# Reviewing a minibinder interface with a Microgenomates AAA family ATPase

The target is an AAA family ATPase from the Microgenomates group, possibly a single domain: MIYVLFGPPGVGKTYIGGLVAKSKGWHFFDADTIYLNDDELRYLLSSGKYDQGVRDKFVNKLTLTVEYMLGKYHGKDLIIAEAFTKEKNRVEFMKYFDDQVSYIMIHASRDLALERIIARMKKENHVVDQDIFEFIWDEFETPEIPHKILRNIDKTDGEIYEEFNNLLE

The starting design is a 73-residue minibinder: SNMTEEEVKEELKKYLEENPEPKVKDVEKILKKALESGLDVSRVSLSVLWEVEDEKQVQKVISIVARFKERYL

Predicted structure:
């Protein structure tokens, strides 16, 4: 099974994905690492040319990456942290993998998400680009695809893990 | 078609062992041989990549394969 934790920036996709995967012995993949290893996508992102064409290219690469991981980590479930901002890409990704995909939207308010990103970037000595944050939040389409919701508001790691398990039922 | 699946796999595997930083044009040349031989470019590429330990190299090759499929398939 492929579990996709999706949602806009700052909601906790990567943190929750890592937490759950470690506890279950599943493989975790943060899709943002694709940009680190693709000079063209990194250029397009950094040049401000982030459009549907770039999203399609990114998701095509994610699709092949997931296919690679399914073969390499045979017998393990996979957690992917990826924004999946546009419904088109969610539909296409699910169709490629048939009924192997389970979408889980990680939810938090925009204000809380911004607060979390600022705090994290401060610890990492990085500056938050709030204009990009707001743009992605504004572009994020309400999912119409079948999905579950995990609310990441004032919860401990144990509460998050238990809620995740309840969603699998 | 003039190459078997195993011949293309060996060529790609050898290239990656010799070239820690694979170049787009070099990988595309090998993928074109697979395509011209009627082979499944994704399947051949992934089967080699499952044996590669350098995840950064794997991601670069995946990027090249994805782009190749978009342009030629």
């Amino acid at each position: 099974m492929i579990y996709v934790l999706f949602g806009p920036p700052g909601v906790g996709k990567t943190y929750i994905g890592g937490l759950v995967a470690k506890s279950k012995g599943w493989h975790f993949f943060d899709a943002d690492t694709i940009y680190l290893n693709d000079d063209e996508l990194r250029y397009l992102l950094s040049s401000g040319k982030y459009d549907q064409g770039v999203r399609d290219k990114f998701v095509n690469k994610l699709t092949l990456t997931v296919e690679y991981m399914l073969g390499k980590y045979h017998g393990k479930d996979l957690i992917i942290a990826e924004a999946f901002t546009k419904e088109k890409n969610r539909v296409e990704f699910m169709k490629y993998f048939d009924d192997q995909v389970s979408y889980i939207m990680i939810h938090a308010s925009r204000d809380l998400a911004l607060e979390r990103i600022i705090a994290r970037m401060k610890k990492e000595n990085h500056v938050v680009d709030q204009d990009i944050f707001e743009f992605i939040w504004d572009e994020f389409e309400t999912p119409e695809i079948p999905h579950k919701i995990l609310r990441n508001i004032d919860k401990t790691d144990g509460e998050i893990y238990e809620e995740f398990n309840n969603l699998l039922e | 078609s003039n190459m078997t699946e195993e011949e293309v796999k060996e060529e790609l595997k050898k290239y990656l062992e010799e070239n820690p930083e694979p170049k787009v044009k070099d990988v595309e040349k090998i993928l074109k041989k697979a395509l011209e031989s009627g082979l499944d470019v994704s399947r051949v590429s992934l089967s080699v990549l499952w044996e590669v330990e350098d995840e950064k190299q794997v991601q670069k090759v995946i990027s090249i394969v994805a782009r190749f499929k978009e342009r030629y398939l």

The site centres on a helical stretch of the target. Leu64 and Tyr68 offer nonpolar surface beside Thr65 and Glu67, flanked by Lys57, Lys61 and Lys72, with Asn37 and Asp38 nearby. The binder meets it with helices 3 and 4. All structures and outcomes are computed rather than measured, reflecting how a predictive model judges each variant's interface. Each trial mutates the best binder so far, called the reference.

## Trial 1: p.Glu55Asp

This mutation shortens binder Glu55, which forms a salt bridge with target Lys72. Predicted affinity is essentially unchanged, and the reference stays. Asp55 loses the bridge and only grazes target Tyr68, suggesting that this ion pair contributes little.

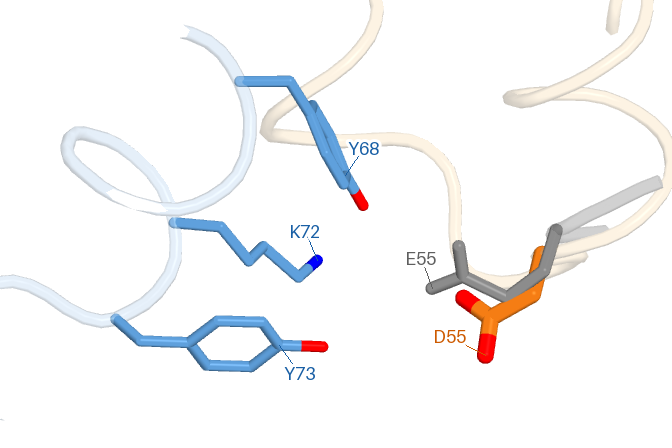
The p.Glu55Asp mutation, with the old side chain gray, the new one orange, and target Tyr68, Lys72 and Tyr73 blue. Each close-up shows one of several predicted models, with close polar atoms joined by dashes; the text follows the consensus of the predictions, so the two can differ.

## Trial 2: p.Ser42Ala/p.Ile62Asn/p.Arg67Gln

Binder Ile62 rests against target Leu64 and Tyr68, while Ser42 and Arg67 brush target Leu64 and Glu40, respectively. The variant is predicted to bind far worse. It has no reliable placement, plausibly because a polar amide at 62 suits the nonpolar patch poorly.

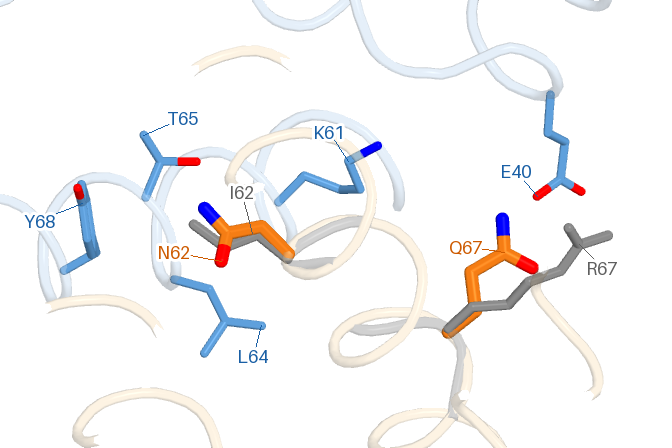
The p.Ile62Asn/p.Arg67Gln mutations overlaid on the reference pose, with target Glu40, Leu64 and Tyr68.

## Trial 3: p.Leu49His/p.Lys60Arg/p.Glu70Tyr

Binder Leu49 contacts target Tyr68, Lys60 skims target Asn37, and Glu70 pairs with target Lys57. A large predicted loss follows. The binding geometry is uncertain, but removing both a hydrophobic contact and a salt bridge could explain it.

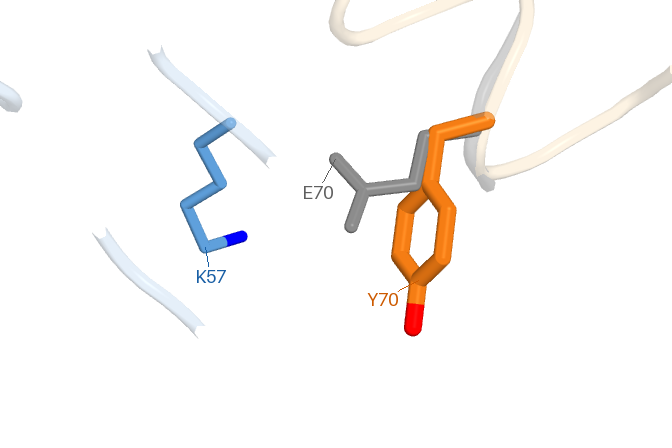
The p.Glu70Tyr mutation overlaid on the reference pose, beside target Lys57.

## Trial 4: p.Leu49Gly/p.Ser63Phe

Binder Leu49 lies against target Tyr68; Ser63 touches target Asp38 and hydrogen-bonds to target Lys61. Predicted affinity decreases. Phe63 reaches target Ile34, Asn37, Asp38 and Lys61, but Gly49 hardly meets Tyr68, and binder Gln59 leaves Asn37. The added aromatic surface apparently cannot repay the lost packing and hydrogen bond, and glycine may also weaken helix 3.

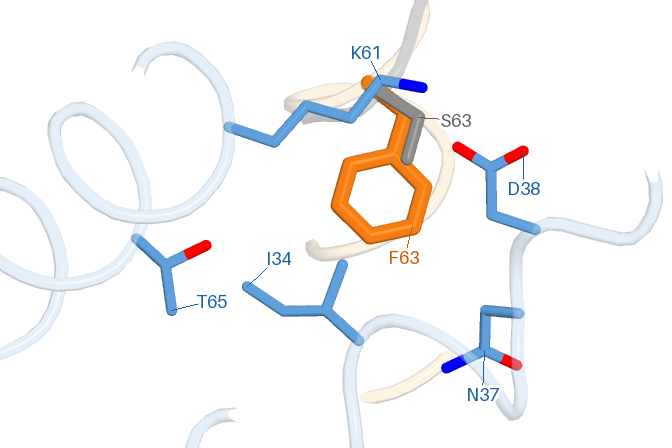
The p.Ser63Phe mutation among target Ile34, Asn37, Asp38 and Lys61.

## Trial 5: p.Trp50Met/p.Ile62Phe

Binder Trp50 covers target Tyr68, Gly71 and Lys72 and hydrogen-bonds to the Tyr68 backbone; Ile62 sits on target Leu64 and Tyr68. Predicted binding is far worse. No dependable complex emerges. Methionine cannot replace the indole's hydrogen bond, and phenylalanine may crowd the centre.

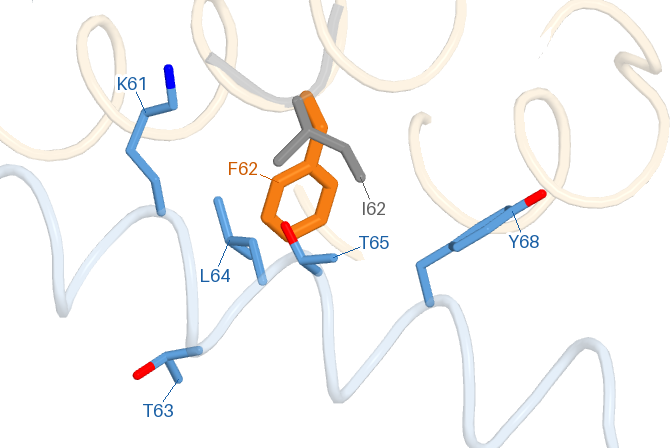
The p.Ile62Phe mutation superimposed on the reference pose, with target Leu64, Thr65 and Tyr68.

## Trial 6: p.Val58Tyr/p.Ser63Asp/p.Arg67Glu

Binder Val58 abuts target Tyr68, Ser63 meets target Asp38 and Lys61, and Arg67 just reaches target Glu40. Predicted affinity decreases sharply. The pose is unresolved, so repulsion from the target's acidic residues and crowding by Tyr58 remain conjectures.

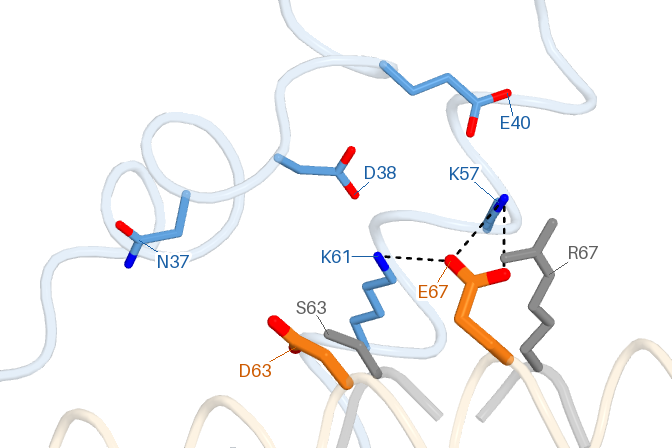
The p.Ser63Asp/p.Arg67Glu mutations near target Asp38, Glu40 and Lys61.

## Trial 7: p.Lys69Arg/p.Glu70Lys

Binder Lys69 grazes target Leu64, and Glu70 forms the salt bridge to target Lys57. The pair brings a predicted loss. Arg69 contacts Leu64 and, like the binder's Ala66 backbone, hydrogen-bonds to target Asn60, while binder Gln59 and Ser63 lose some packing. Lys70 now lies against Lys57, and replacing attraction with like charges is a probable cost.

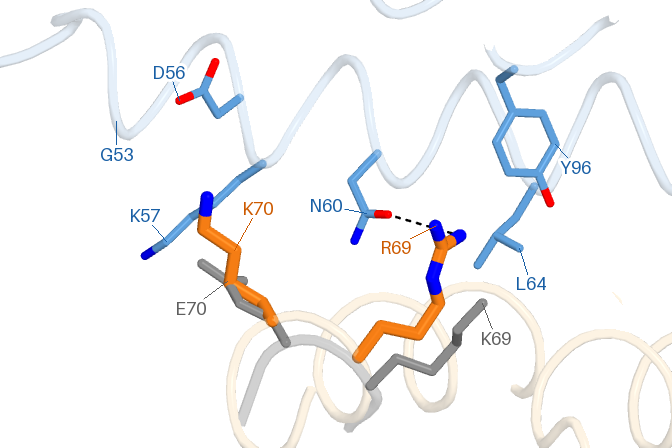
The p.Lys69Arg/p.Glu70Lys mutations with target Lys57, Asn60 and Leu64.

## Trial 8: p.Lys56Leu/p.Val65Met

Binder Lys56 lightly touches target Asn37, and Val65 leans on target Leu64. This variant is predicted to bind better and becomes the reference. Met65 keeps the Leu64 contact, Leu56 has no steady partner, and the binder's Ala66 backbone gains a hydrogen bond to target Asn60. Methionine favors helices more than valine does and may steady helix 4, though neither mutation is tested alone.

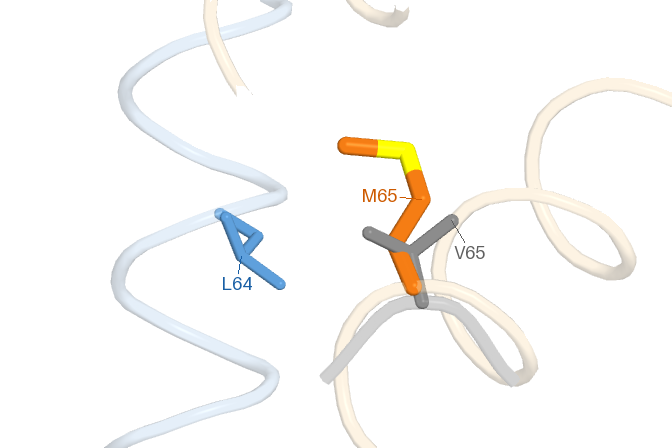
The p.Val65Met mutation beside target Leu64.

## Trial 9: p.Glu55Met/p.Val58Ile/p.Ile62Ser

In the new reference, these binder residues all meet target Tyr68: Glu55 by a hydrogen bond, Val58 and Ile62 by packing. The predicted loss is large. The binder cannot be placed with confidence; small, polar Ser62 may leave the tyrosine poorly covered.

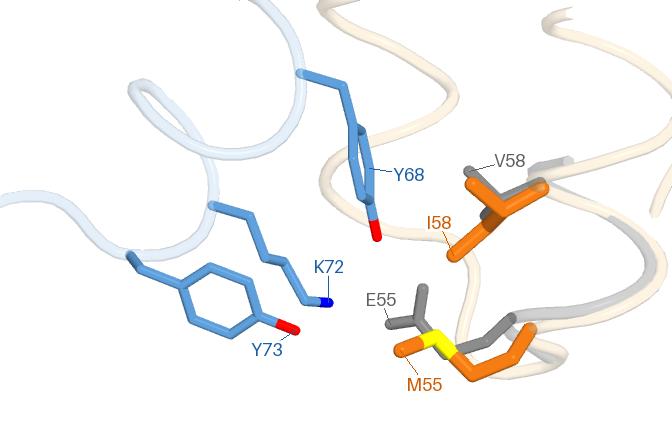
The p.Glu55Met/p.Val58Ile mutations overlaid on the reference pose, with target Tyr68, Lys72 and Tyr73.

## Trial 10: p.Ser42Thr

Binder Ser42, in helix 3 at the fringe of target Leu64, gains a methyl group. Predicted affinity increases, and the mutation is carried forward. Thr42 only brushes target Leu64, Glu67 and Tyr96, while binder Met65 loses its packing against Leu64. These contacts do not explain the gain.

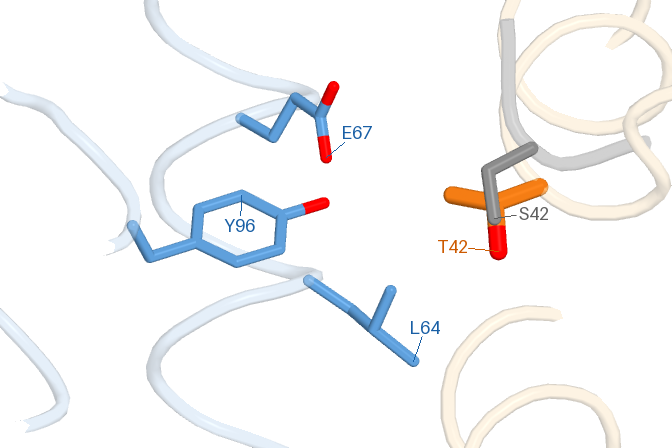
The p.Ser42Thr mutation near target Leu64, Glu67 and Tyr96.

## Trial 11: p.Trp50Arg/p.Gln59Phe/p.Ile62Leu

Binder Trp50 spans target Tyr68, Gly71 and Lys72, Gln59 touches target Asn37, and Ile62 contacts Tyr68. The result is a predicted gain, and all three mutations enter the reference.

Arg50 preserves the tryptophan's packing, hydrogen-bonds to the backbones of target Glu67 and Tyr68, and bonds to Lys72 through its own backbone. Phe59 meets target Phe29, Asn37 and Thr65, while Leu62 covers target Leu64, Thr65 and Tyr68. Broader packing and arginine's hydrogen bonds probably outweigh the bonds lost elsewhere to target Tyr68 and Asn60, but the credit belongs to the combination.

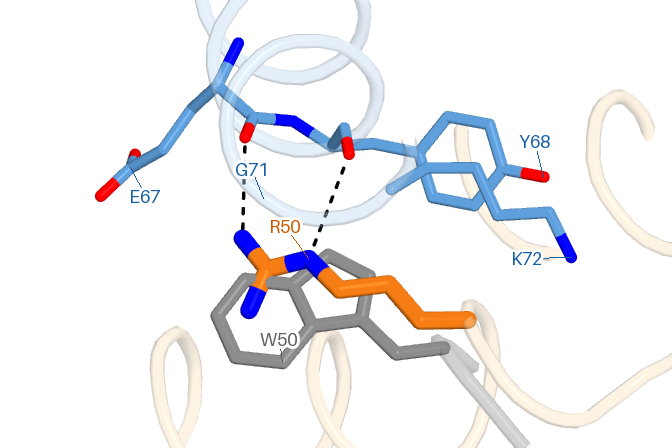
The p.Trp50Arg mutation with target Glu67, Tyr68, Gly71 and Lys72.

## Trial 12: p.Leu62Phe/p.Glu70Phe

Binder Leu62 nestles among target Leu64, Thr65 and Tyr68, and Glu70 pairs with target Lys57. Predicted affinity falls steeply. Phe62 trades Leu64 for target Lys61, Phe70 finds no lasting contact, and binder Arg50 loses its backbone bond to target Lys72. A poorly fitting central ring may compound the missing salt bridge.

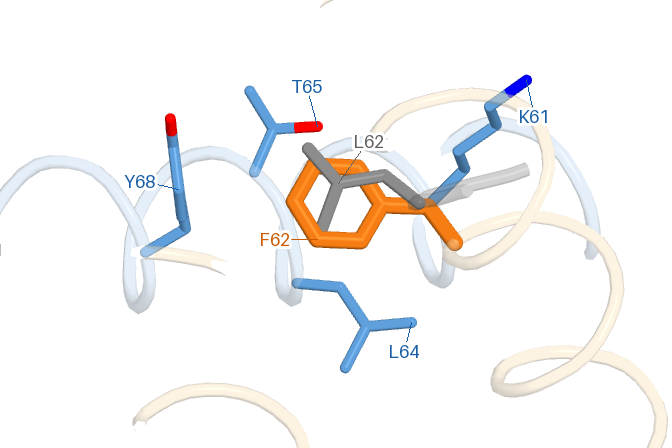
The p.Leu62Phe mutation among target Lys61, Leu64, Thr65 and Tyr68.

## Trial 13: p.Leu56Tyr/p.Ser63Trp

Binder Leu56 now rests on target Asn37, and Ser63 hydrogen-bonds to target Lys61. The variant is predicted to bind worse. Trp63 touches Lys61 without that bond, Tyr56 and binder Phe59 lose Asn37, and the salt bridge to target Lys57 disappears. The extra bulk may displace helix 4.

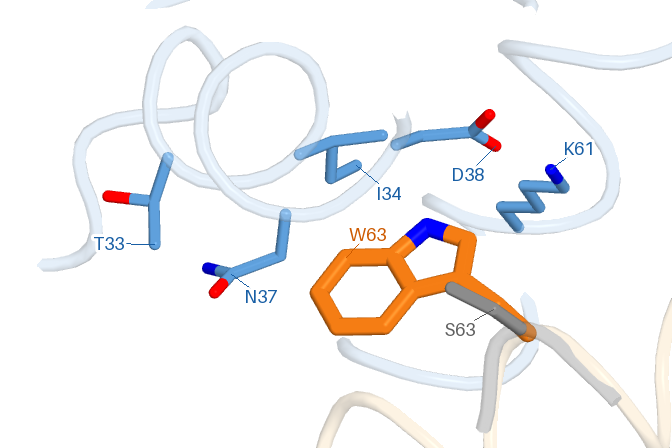
The p.Ser63Trp mutation near target Asn37, Asp38 and Lys61.

## Trial 14: p.Leu35Arg

Binder Leu35, in helix 2, makes no consistent target contact. Predicted binding stays about level, so the reference keeps leucine. Arg35 also lies outside the interface, which probably explains the tolerance, although binder Glu70 loses packing against target Lys57.

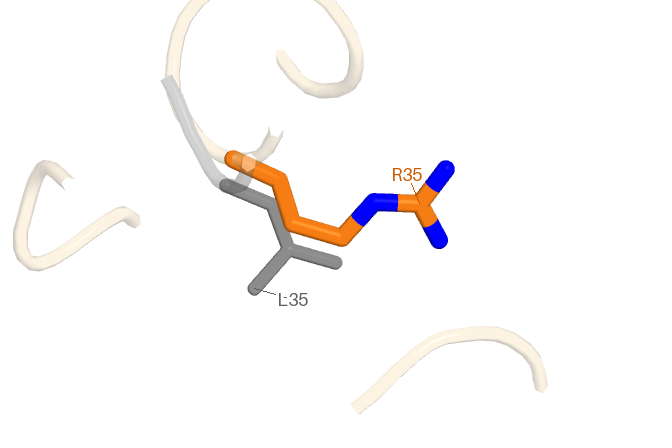
The p.Leu35Arg mutation, with no target residue close enough to draw.

## Trial 15: p.Leu46Arg/p.Met65Glu

Binder Leu46 lies across target Glu67 and Tyr68, while Met65 skims target Leu64. These mutations bring a large predicted loss. The modelled arrangement is unreliable, but charges bordering the nonpolar patch would likely be costly to bury.

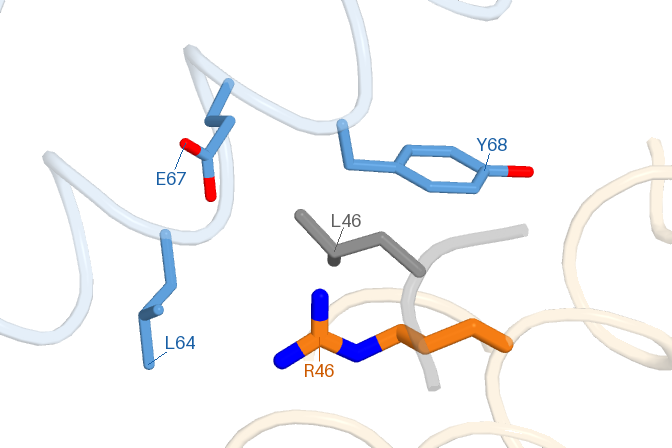
The p.Leu46Arg mutation with target Leu64, Glu67 and Tyr68.

## Trial 16: p.Leu62Gly/p.Glu70Arg

Binder Leu62 covers target Leu64, Thr65 and Tyr68, and Glu70 balances target Lys57. The variant is predicted to bind far worse. It settles into no trustworthy pose; glycine presumably leaves a central gap, while arginine may repel Lys57.

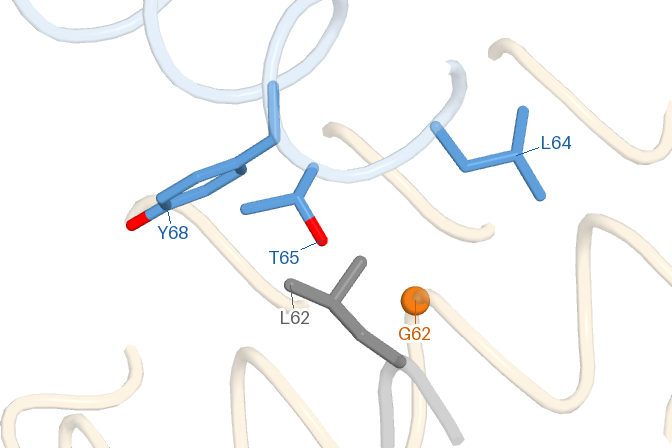
The p.Leu62Gly mutation beside target Leu64, Thr65 and Tyr68.

## Trial 17: p.Arg50Gln/p.Ser63Asn/p.Glu70Tyr

Binder Arg50 hydrogen-bonds to target Glu67, Tyr68 and Lys72, Ser63 bonds to target Lys61, and Glu70 bridges to target Lys57. Predicted affinity decreases greatly. Gln50 keeps its packing but bonds only to the Tyr68 backbone. Asn63 retains the Lys61 bond and adds one to the backbone of target Asn37, while Tyr70 merely rests on Lys57. New backbone bonds from binder Val52 and Ala66 apparently cannot offset the lost salt bridge and arginine interactions.

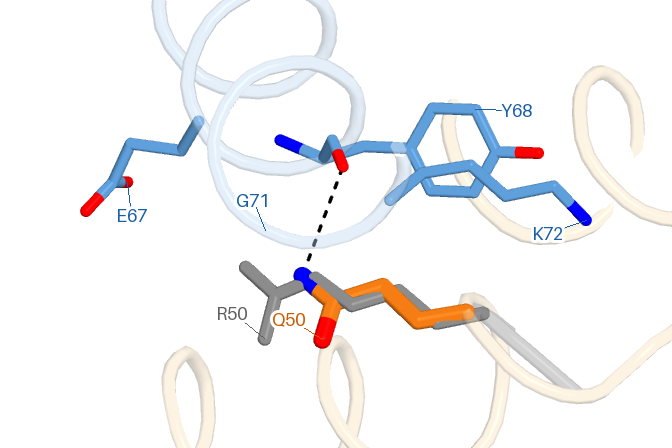
The p.Arg50Gln mutation with target Glu67, Tyr68, Gly71 and Lys72.

## The final design and the target's preferences

The best design comes from trial 11 and carries p.Ser42Thr/p.Trp50Arg/p.Lys56Leu/p.Gln59Phe/p.Ile62Leu/p.Val65Met. It is predicted to bind far better than the start, with a confidently modelled interface.

Final sequence: SNMTEEEVKEELKKYLEENPEPKVKDVEKILKKALESGLDVTRVSLSVLREVEDELQVFKVLSIMARFKERYL

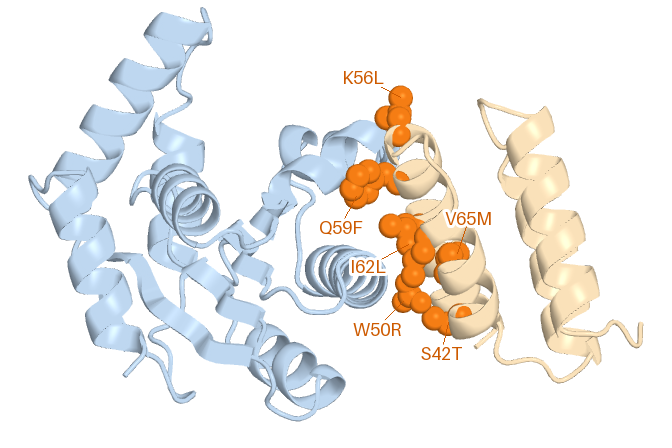
The final complex, with the target pale blue, the binder pale orange, and side chains that differ from the start as orange spheres.

The predictions favor an aliphatic cluster of binder Leu46, Leu49, Val58 and Leu62 around target Tyr68. Position 62 suits leucine or isoleucine; every variant with a polar residue, glycine or phenylalanine there shows a large predicted loss. Around this core, they favor Arg50 bonding to the target backbone, Phe59 reaching target Phe29, small Ser63 and Ala66 beside target Lys61, and acidic Glu70 opposite target Lys57.

Binder Thr42 is the only isolated predicted gain, so the other preferences rest on combined mutations and modelled contacts. With that caution, the predictions argue against charges in the nonpolar core, larger side chains at binder position 63, and basic or aromatic replacements for Glu70.